# Design review: a minibinder against a bacterial mRNA interferase

Target, a bacterial mRNA interferase: MIRGEIWWVDLGIPFGSEPGFKRPVLIIQDDSFNQSNINTIVSIAITSNLNLSEAPGNVFISKKDSSLSKDSVINVSQIVTLDKERFLNKAGKLKSNKLGEVEIGLKLVTGLD

Starting minibinder, 92 residues: DIDDLLSDLVVDQEEAADVDDAALALGAVATTYRIAGYHVVGWRDPDDRPVALAIVPEDPRKDGTRVPDDAFDEIRARLPPDLRDLVDRARR

In silico complex, binder last:
């Protein structure tokens, strides 16, 4: 699991306002952490609900960008910390230009810009 | 949209994830019940109104399959009245 990869994950049954079910996520955790003994990976949820592309900082990704079966949106407000065991299979990897757009959205959402 | 969220009974994980995303964008919260071998997930908006429901089998092999009539009747009977009304509108 490498930063910029898209993976299918099992989030389980939702609790309250937390995202749930099986869905793709984008790995945003730095590779020095991914390759360490830490058991978790910080990721961003991906949705096929294209209306969410209008939200500030969110990034539209095409089927070609993601290797998913549907056009999708990287929902930068949905940052999740997941146990490595929740990761099912790799779907794809973003190119550096698209990952750069996500990084701008993350800075916006987290107030680090 | 809310109207889209109420239109169908959701019985598979991928469709349930899309419903979850739409509900969360509206500020809804999930409550989950375990009934008759199913996770029954109800979303309510900030005014505590039911806006969506999903019935997902505990057994992943049954994902996307029709809920048997006896299980559906038990689910319907054990849900709170407002979620029961939602189930009745969704029609299996």
């Amino acid at each position: 699991m490498i930063r910029g990869e898209i993976w299918w994950v099992d989030l389980g049954i939702p609790f309250g306002s937390e995202p749930g079910f099986k869905r793709p996520v984008l790995i945003i955790q730095d590779d020095s952490f991914n390759q360490s003994n830490i058991n978790t990976i910080v990721s961003i949820a991906i949705t096929s609900n294209l209306n969410l592309s209008e939200a500030p900082g969110n990034v539209f990704i095409s089927k070609k960008d993601s290797s998913l079966s549907k056009d999708s949106v990287i929902n930068v407000s949905q940052i999740v910390t997941l146990d490595k065991e929740r990761f099912l299979n790799k779907a794809g990897k973003l190119k550096s230009n698209k990952l750069g757009e996500v990084e701008i959205g993350l800075k916006l959402v987290t107030g680090l810009d | 949209d809310i109207d889209d969220l109420l239109s169908d009974l959701v019985v598979d994980q991928e469709e349930a994830a899309d419903v979850d995303d739409a509900a969360l964008a509206l500020g809804a919260v999930a409550t989950t019940y375990r009934i008759a071998g199913y996770h029954v997930v109800g979303w309510r908006d900030p005014d505590d109104r039911p806006v969506a429901l999903a019935i997902v089998p505990e057994d992943p092999r049954k994902d996307g399959t029709r809920v048997p009539d006896d299980a559906f009747d038990e689910i319907r009977a054990r849900l709170p009245p407002d979620l029961r009304d939602l189930v009745d509108r969704a029609r299996r």

The site centres on a target loop running from Ile13 to Phe21, followed by Lys22 and Arg23 on a strand. The binder's second helix lies against target Phe21 and Arg23, while its sheet meets target Ile13, Pro14, Gly16 and Phe21. Below, residues belong to the binder unless assigned to the target.

All structures and binding effects here are computed, and none has been measured. Each variant is made from the current lead, initially the starting design, and compared with it.

## The sheet beside the target loop

Carrying histidine 39 to aspartate, the binder is predicted to match the current lead. Both side chains rest against target Ile13 from the second strand, suggesting that this contact does not need the ring. Ala17 also picks up target Arg23, and Val41 meets target Phe21, without net benefit. The mutation is not kept.

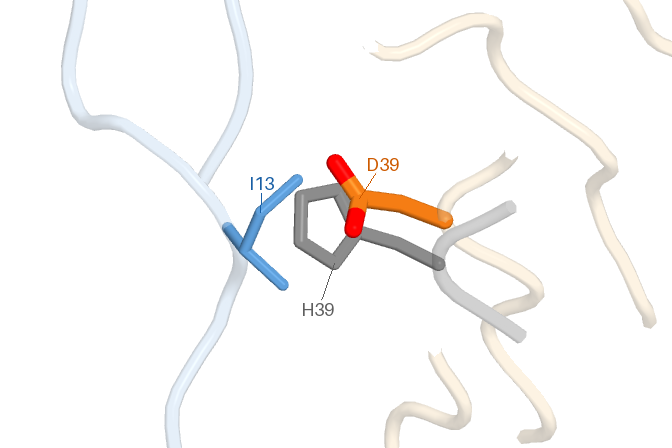
Histidine 39 to aspartate beside target Ile13, with the old side chain gray, the new one orange and target residues blue. Each close-up shows one of several predicted models, with close polar atoms joined by dashes; the description keeps to bonds found in a majority of the models.

Modelling alanine 22 to leucine with valine 29 to glutamate suggests essentially unchanged binding. Position 22, on the second helix, only grazes target Asn49 either way, and position 29, on the first strand, stays against target Gly16. Neither finds a new partner, and neither mutation is retained.

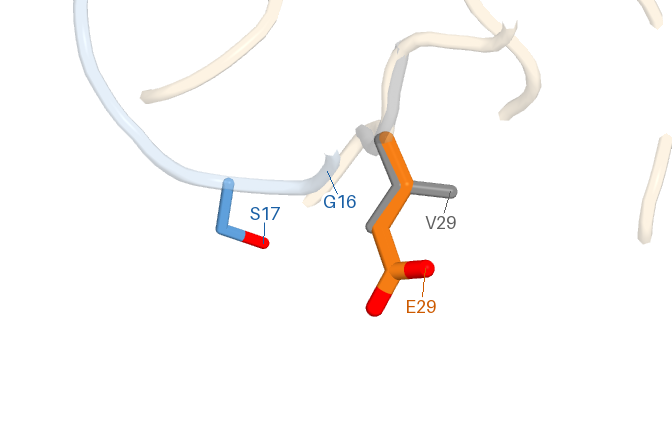
Valine 29 to glutamate near target Gly16 and Ser17.

With alanine 30 to glutamine and threonine 32 to tryptophan, the predicted interaction is weaker than the current lead's. In the lead's first strand, Ala30 touches target Pro14 and pairs backbones with target Gly16, while Thr32 touches target Ile13 and hydrogen-bonds to the backbone of target Pro14. Larger side chains may crowd this close fit, but the variant cannot be placed reliably.

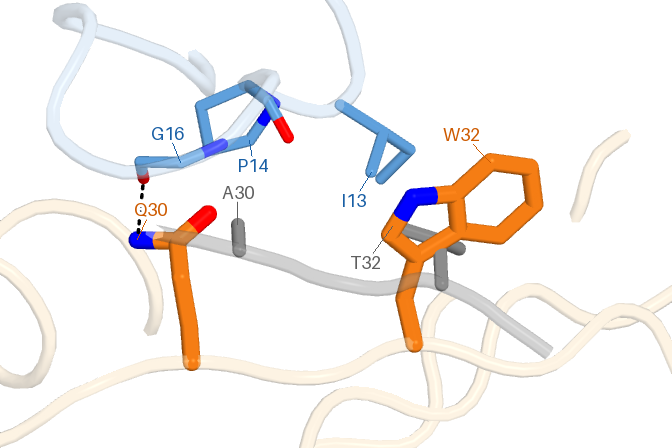
Alanine 30 to glutamine and threonine 32 to tryptophan, with target Ile13, Pro14 and Gly16.

## The second helix and its surroundings

The computed affinity of the alanine 16 to phenylalanine variant comes out behind the current lead's. The methyl group of Ala16 sits against target Phe21, and the variant has no dependable bound structure. There is probably too little room for another ring.

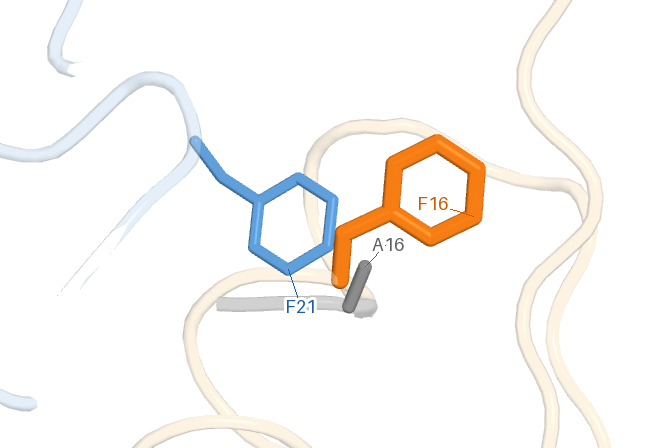
Alanine 16 to phenylalanine beside target Phe21.

The binder bearing valine 10 to leucine and glutamine 13 to proline is predicted to underperform the current lead. Val10, in a loop, has no lasting target contact, whereas Gln13 touches target Phe21 and hydrogen-bonds to the backbone of target Lys22. The variant's placement is uncertain, and the loss cannot be assigned to either mutation.

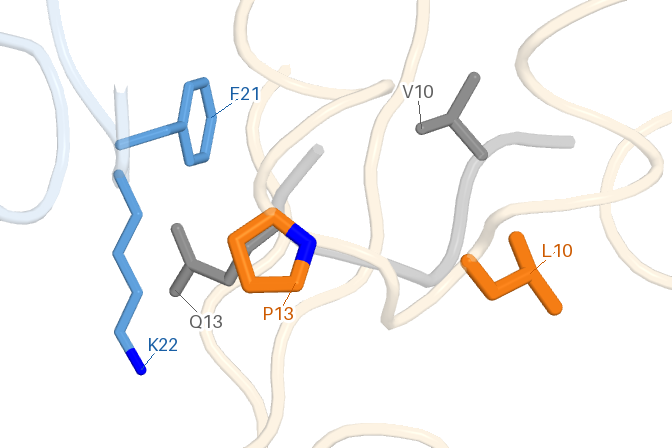
Glutamine 13 to proline and valine 10 to leucine, with target Phe21 and Lys22.

Calculations on aspartate 21 to lysine suggest poorer binding. Asp21 forms a salt bridge with target Arg23 and a hydrogen bond with target Thr47. No reliable complex emerges for the variant, but reversing the charge plausibly turns attraction to the arginine into repulsion.

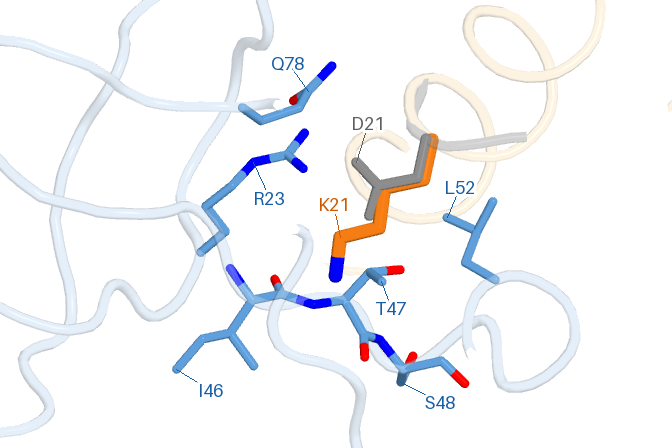
Aspartate 21 to lysine, laid onto the earlier design's pose, near target Arg23, Thr47 and Ser48.

Carrying alanine 16 to aspartate and aspartate 20 to threonine, the binder forms a modelled interaction about as strong as the current lead's. Asp16 keeps the contact with target Phe21. Asp20 bonds to the backbone of target Gly20, touches target Phe21 and pairs with target Arg23, whereas Thr20 only brushes them. Trp43 gains target Pro14. The salt bridge from position 20 seems dispensable or compensated, and the lead stands.

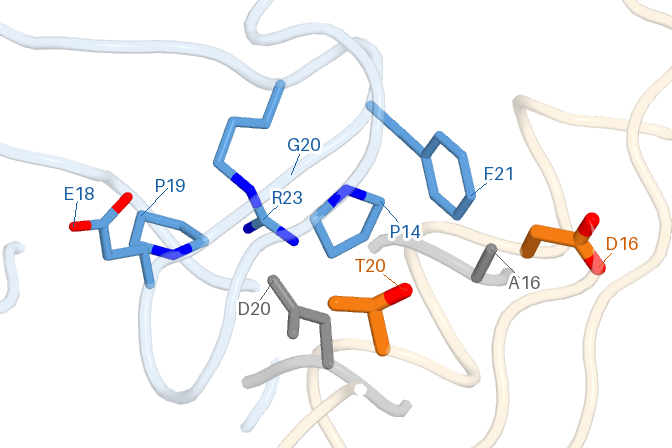
Aspartate 20 to threonine and alanine 16 to aspartate, near target Gly20, Phe21 and Arg23.

In predicted affinity, glutamate 14 to tyrosine with alanine 25 to phenylalanine falls behind the current lead. Glu14 forms a salt bridge with target Lys70, while Ala25 has no steady partner. Lost charge or added bulk could be responsible, and the variant's geometry is too uncertain to say which.

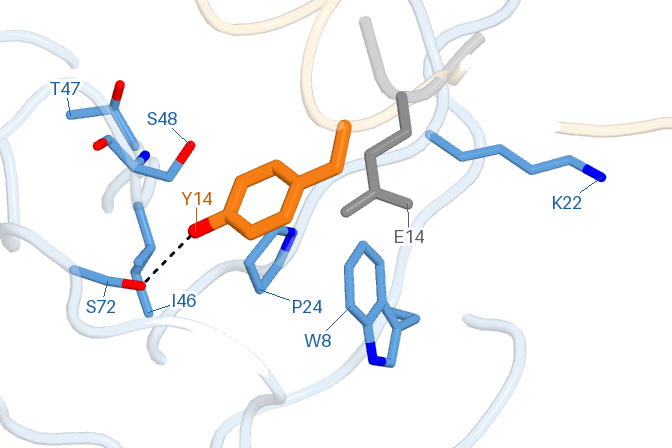
Glutamate 14 to tyrosine, with target residues including Trp8, Lys22 and Ser48.

A binder with alanine 16 to serine and threonine 32 to isoleucine is expected to bind less well than the current lead. Serine brings a hydroxyl to the contact with target Phe21, and isoleucine lacks the hydroxyl that can bond to the backbone of target Pro14. Either might cost binding, but there is no trustworthy arrangement to inspect.

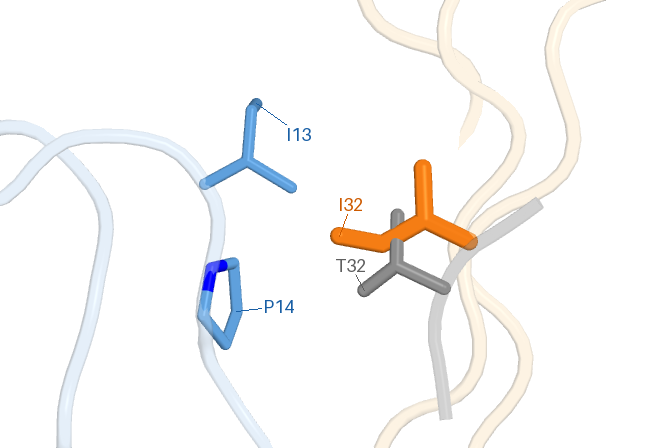
Threonine 32 to isoleucine beside target Ile13 and Pro14.

Modelling aspartate 20 to leucine suggests better binding. Leu20 gives up the hydrogen bond and salt bridge and nestles among target Pro14, Pro19, Gly20 and Phe21. Val41 and Val56 gain target Phe21 and Glu14 gains target Trp8, while Leu24 loses target Pro19 and Ala30 loses target Pro14. Covering the loop's nonpolar surface apparently outweighs these losses. This variant becomes the current lead.

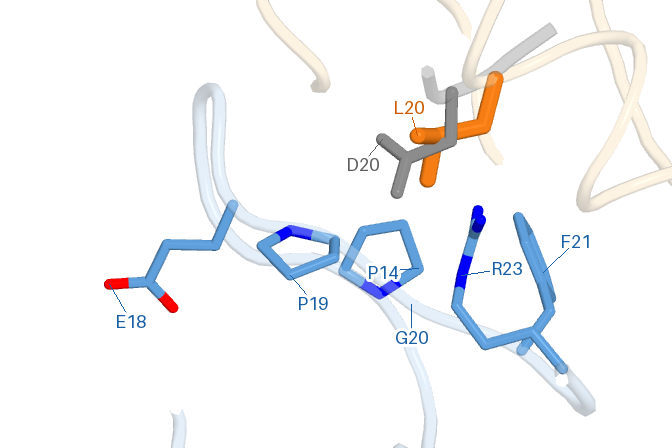
Aspartate 20 to leucine among target Pro14, Pro19, Gly20, Phe21 and Arg23.

## Around target Ile13, Ser17 and Phe21

With threonine 32 to tryptophan and histidine 39 to leucine, the computed interaction is weaker than the current lead's. Both original residues lie against target Ile13, and the variant finds no well-defined position. Tryptophan may be too large here, though it is never tested alone.

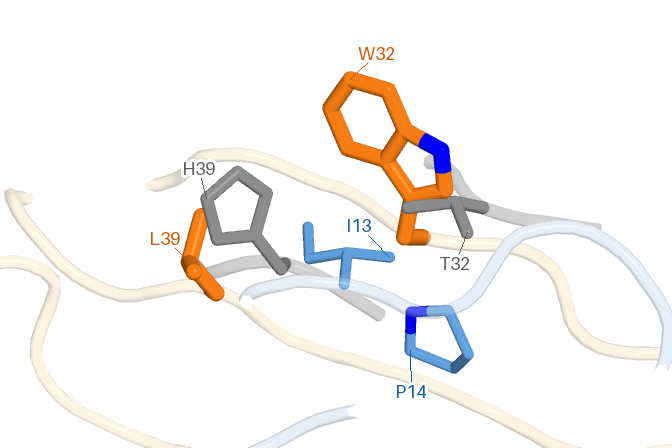
Threonine 32 to tryptophan and histidine 39 to leucine, with target Ile13 and Pro14.

The predicted affinity of the leucine 24 to glutamine variant comes out about even with the current lead's. This helix position exchanges packing against target Ser17 for a hydrogen bond to its backbone, seemingly a fair trade. Leu24 stays.

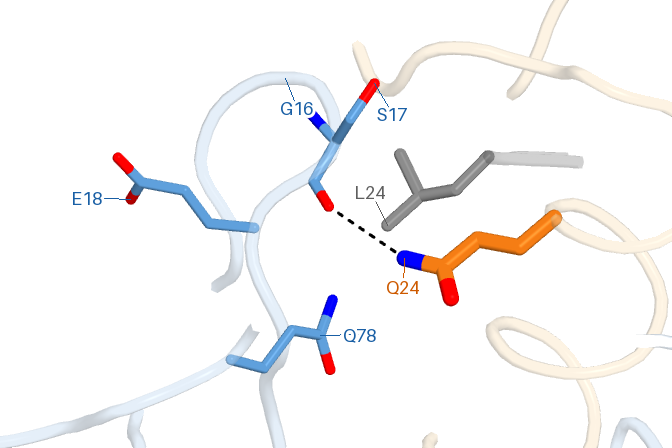
Leucine 24 to glutamine near target Gly16, Ser17 and Glu18.

The binder carrying valine 41 to leucine is predicted to perform much like the current lead. From the second strand, the longer side chain reaches target Ile13 and Pro14 as well as target Phe21. However, Val29 and Ala30 lose target Gly16, and Ala17 loses its backbone hydrogen bond to target Arg23. These shifts may cancel, and Val41 remains.

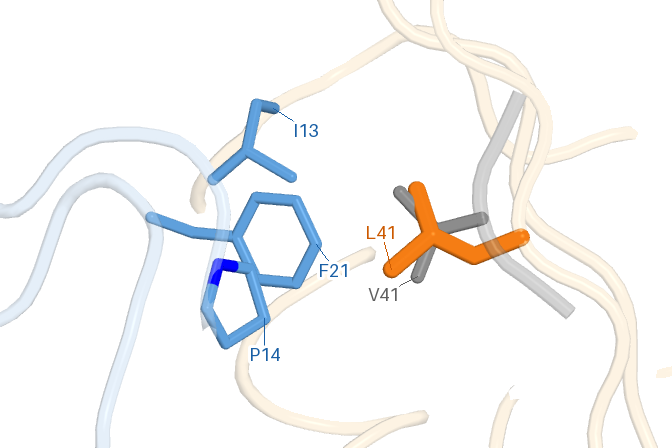
Valine 41 to leucine with target Ile13, Pro14 and Phe21.

Predictions for alanine 28 to glutamate with histidine 39 to leucine point to poorer binding. Ala28, in a loop, just skims target Ser17, and His39 meets target Ile13. The new contacts cannot be established. Both variants containing Leu39 fare worse, but each includes another mutation, so its role remains open.

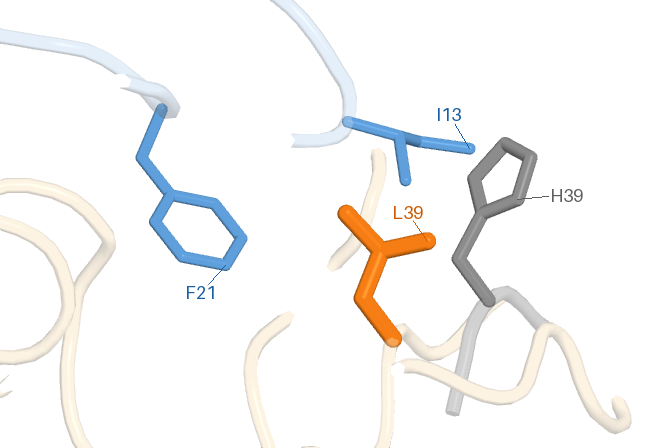
Histidine 39 to leucine near target Ile13 and Phe21.

Carrying alanine 16 to tryptophan and valine 41 to alanine, the binder has a far weaker predicted interaction than the current lead. Both positions contact target Phe21 in the lead, and the variant yields no credible complex. Crowding that ring from the helix while removing support from the sheet could explain the large drop.

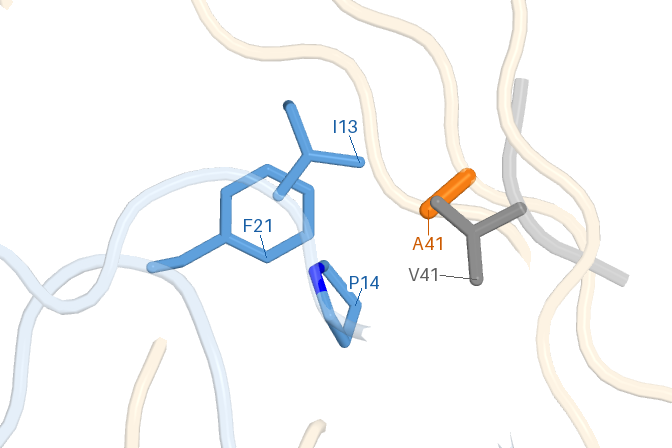
Valine 41 to alanine with target Ile13, Pro14 and Phe21.

## The target backbone from Glu18 to Lys22

The computed affinity of the variant with aspartate 4 to glutamate and leucine 20 to glutamine comes out far ahead of the current lead's. Gln20 still lies against target Pro14 and Phe21, and adds hydrogen bonds to target Arg23 and the backbone of target Glu18 and Gly20. Its amide can both donate and accept, which seems to suit this loop. Glu14 gains packing with target Lys22, while Val29 and Ala30 release target Gly16. Position 4, on the first helix, has no steady contact either way, so Gln20 is the likelier cause, although it is not isolated. Both mutations are carried forward.

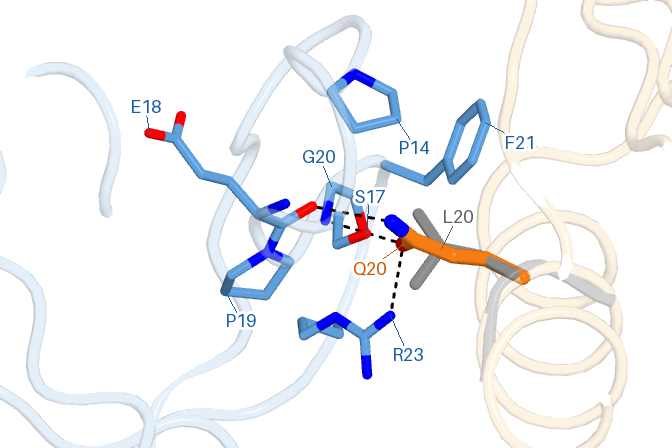
Leucine 20 to glutamine among target Pro14, Glu18, Gly20, Phe21 and Arg23.

The binder with valine 11 to alanine and glutamine 13 to proline is predicted to outperform the current lead. Pro13 drops the contact with target Phe21 but holds target Lys22 through packing and a backbone-to-backbone hydrogen bond. Asp63, in a loop, replaces Glu14 as that lysine's salt-bridge partner. Loop position 11 has no stable contact before or after. Proline may steady the start of the helix, yet it fared worse alongside Leu10 in the starting design, so any benefit appears to depend on context. Both mutations join the lead.

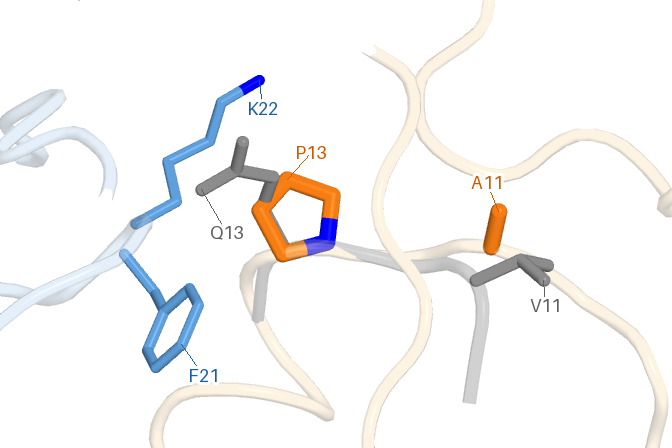
Glutamine 13 to proline and valine 11 to alanine, with target Phe21 and Lys22.

Modelling proline 13 to aspartate with alanine 77 to serine suggests poorer binding. Asp13 touches target Phe21 and Lys22, but lacks the backbone hydrogen bond and sits near target Asp10, which probably repels it. The salt bridge to target Lys22 passes from Asp63 back to Glu14. Position 77, on the third helix, stays out of steady contact. Neither mutation is kept.

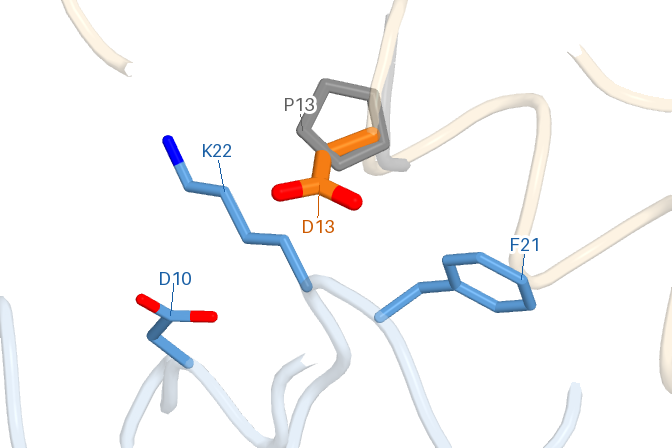
Proline 13 to aspartate near target Asp10, Phe21 and Lys22.

## The whole interface

The best design overall carries aspartate 4 to glutamate, valine 11 to alanine, glutamine 13 to proline and aspartate 20 to glutamine. Its predicted binding is far better than the starting design's, and its interface is modelled with confidence.

Final sequence: DIDELLSDLVADPEEAADVQDAALALGAVATTYRIAGYHVVGWRDPDDRPVALAIVPEDPRKDGTRVPDDAFDEIRARLPPDLRDLVDRARR

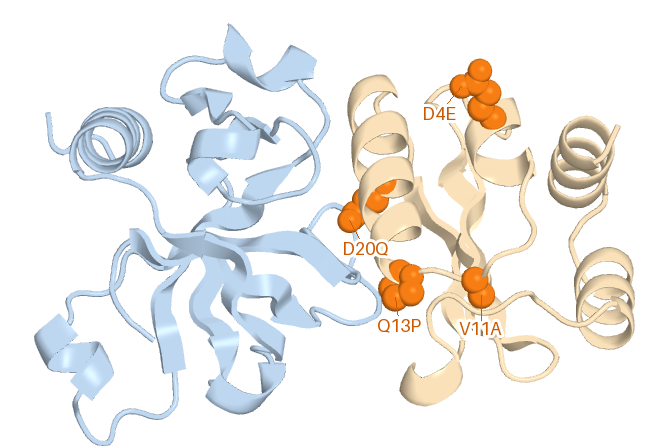
The final complex, with the target pale blue, the binder pale orange and side chains that differ from the start as orange spheres.

The predictions favor a second helix that both packs against the target loop and bonds to its backbone. Glutamine at position 20 does both, with leucine the next best choice. Position 21 is best left acidic for target Arg23. Target Lys22 is held by Pro13, favored in the design with Ala11 and Gln20, together with Glu14 and Asp63, while Asp18 engages target Ser48 and Lys70.

Around target Phe21, the predictions favor a small residue at 16 and nonpolar support from Val41, Trp43 and Val56, with Thr32 and His39 kept against target Ile13. They argue against aromatic bulk at 16 and positive charge at 21. Less firmly, because the evidence comes from paired mutations, they also disfavor larger hydrophobic residues at 32 and an acid at 13 beside target Asp10.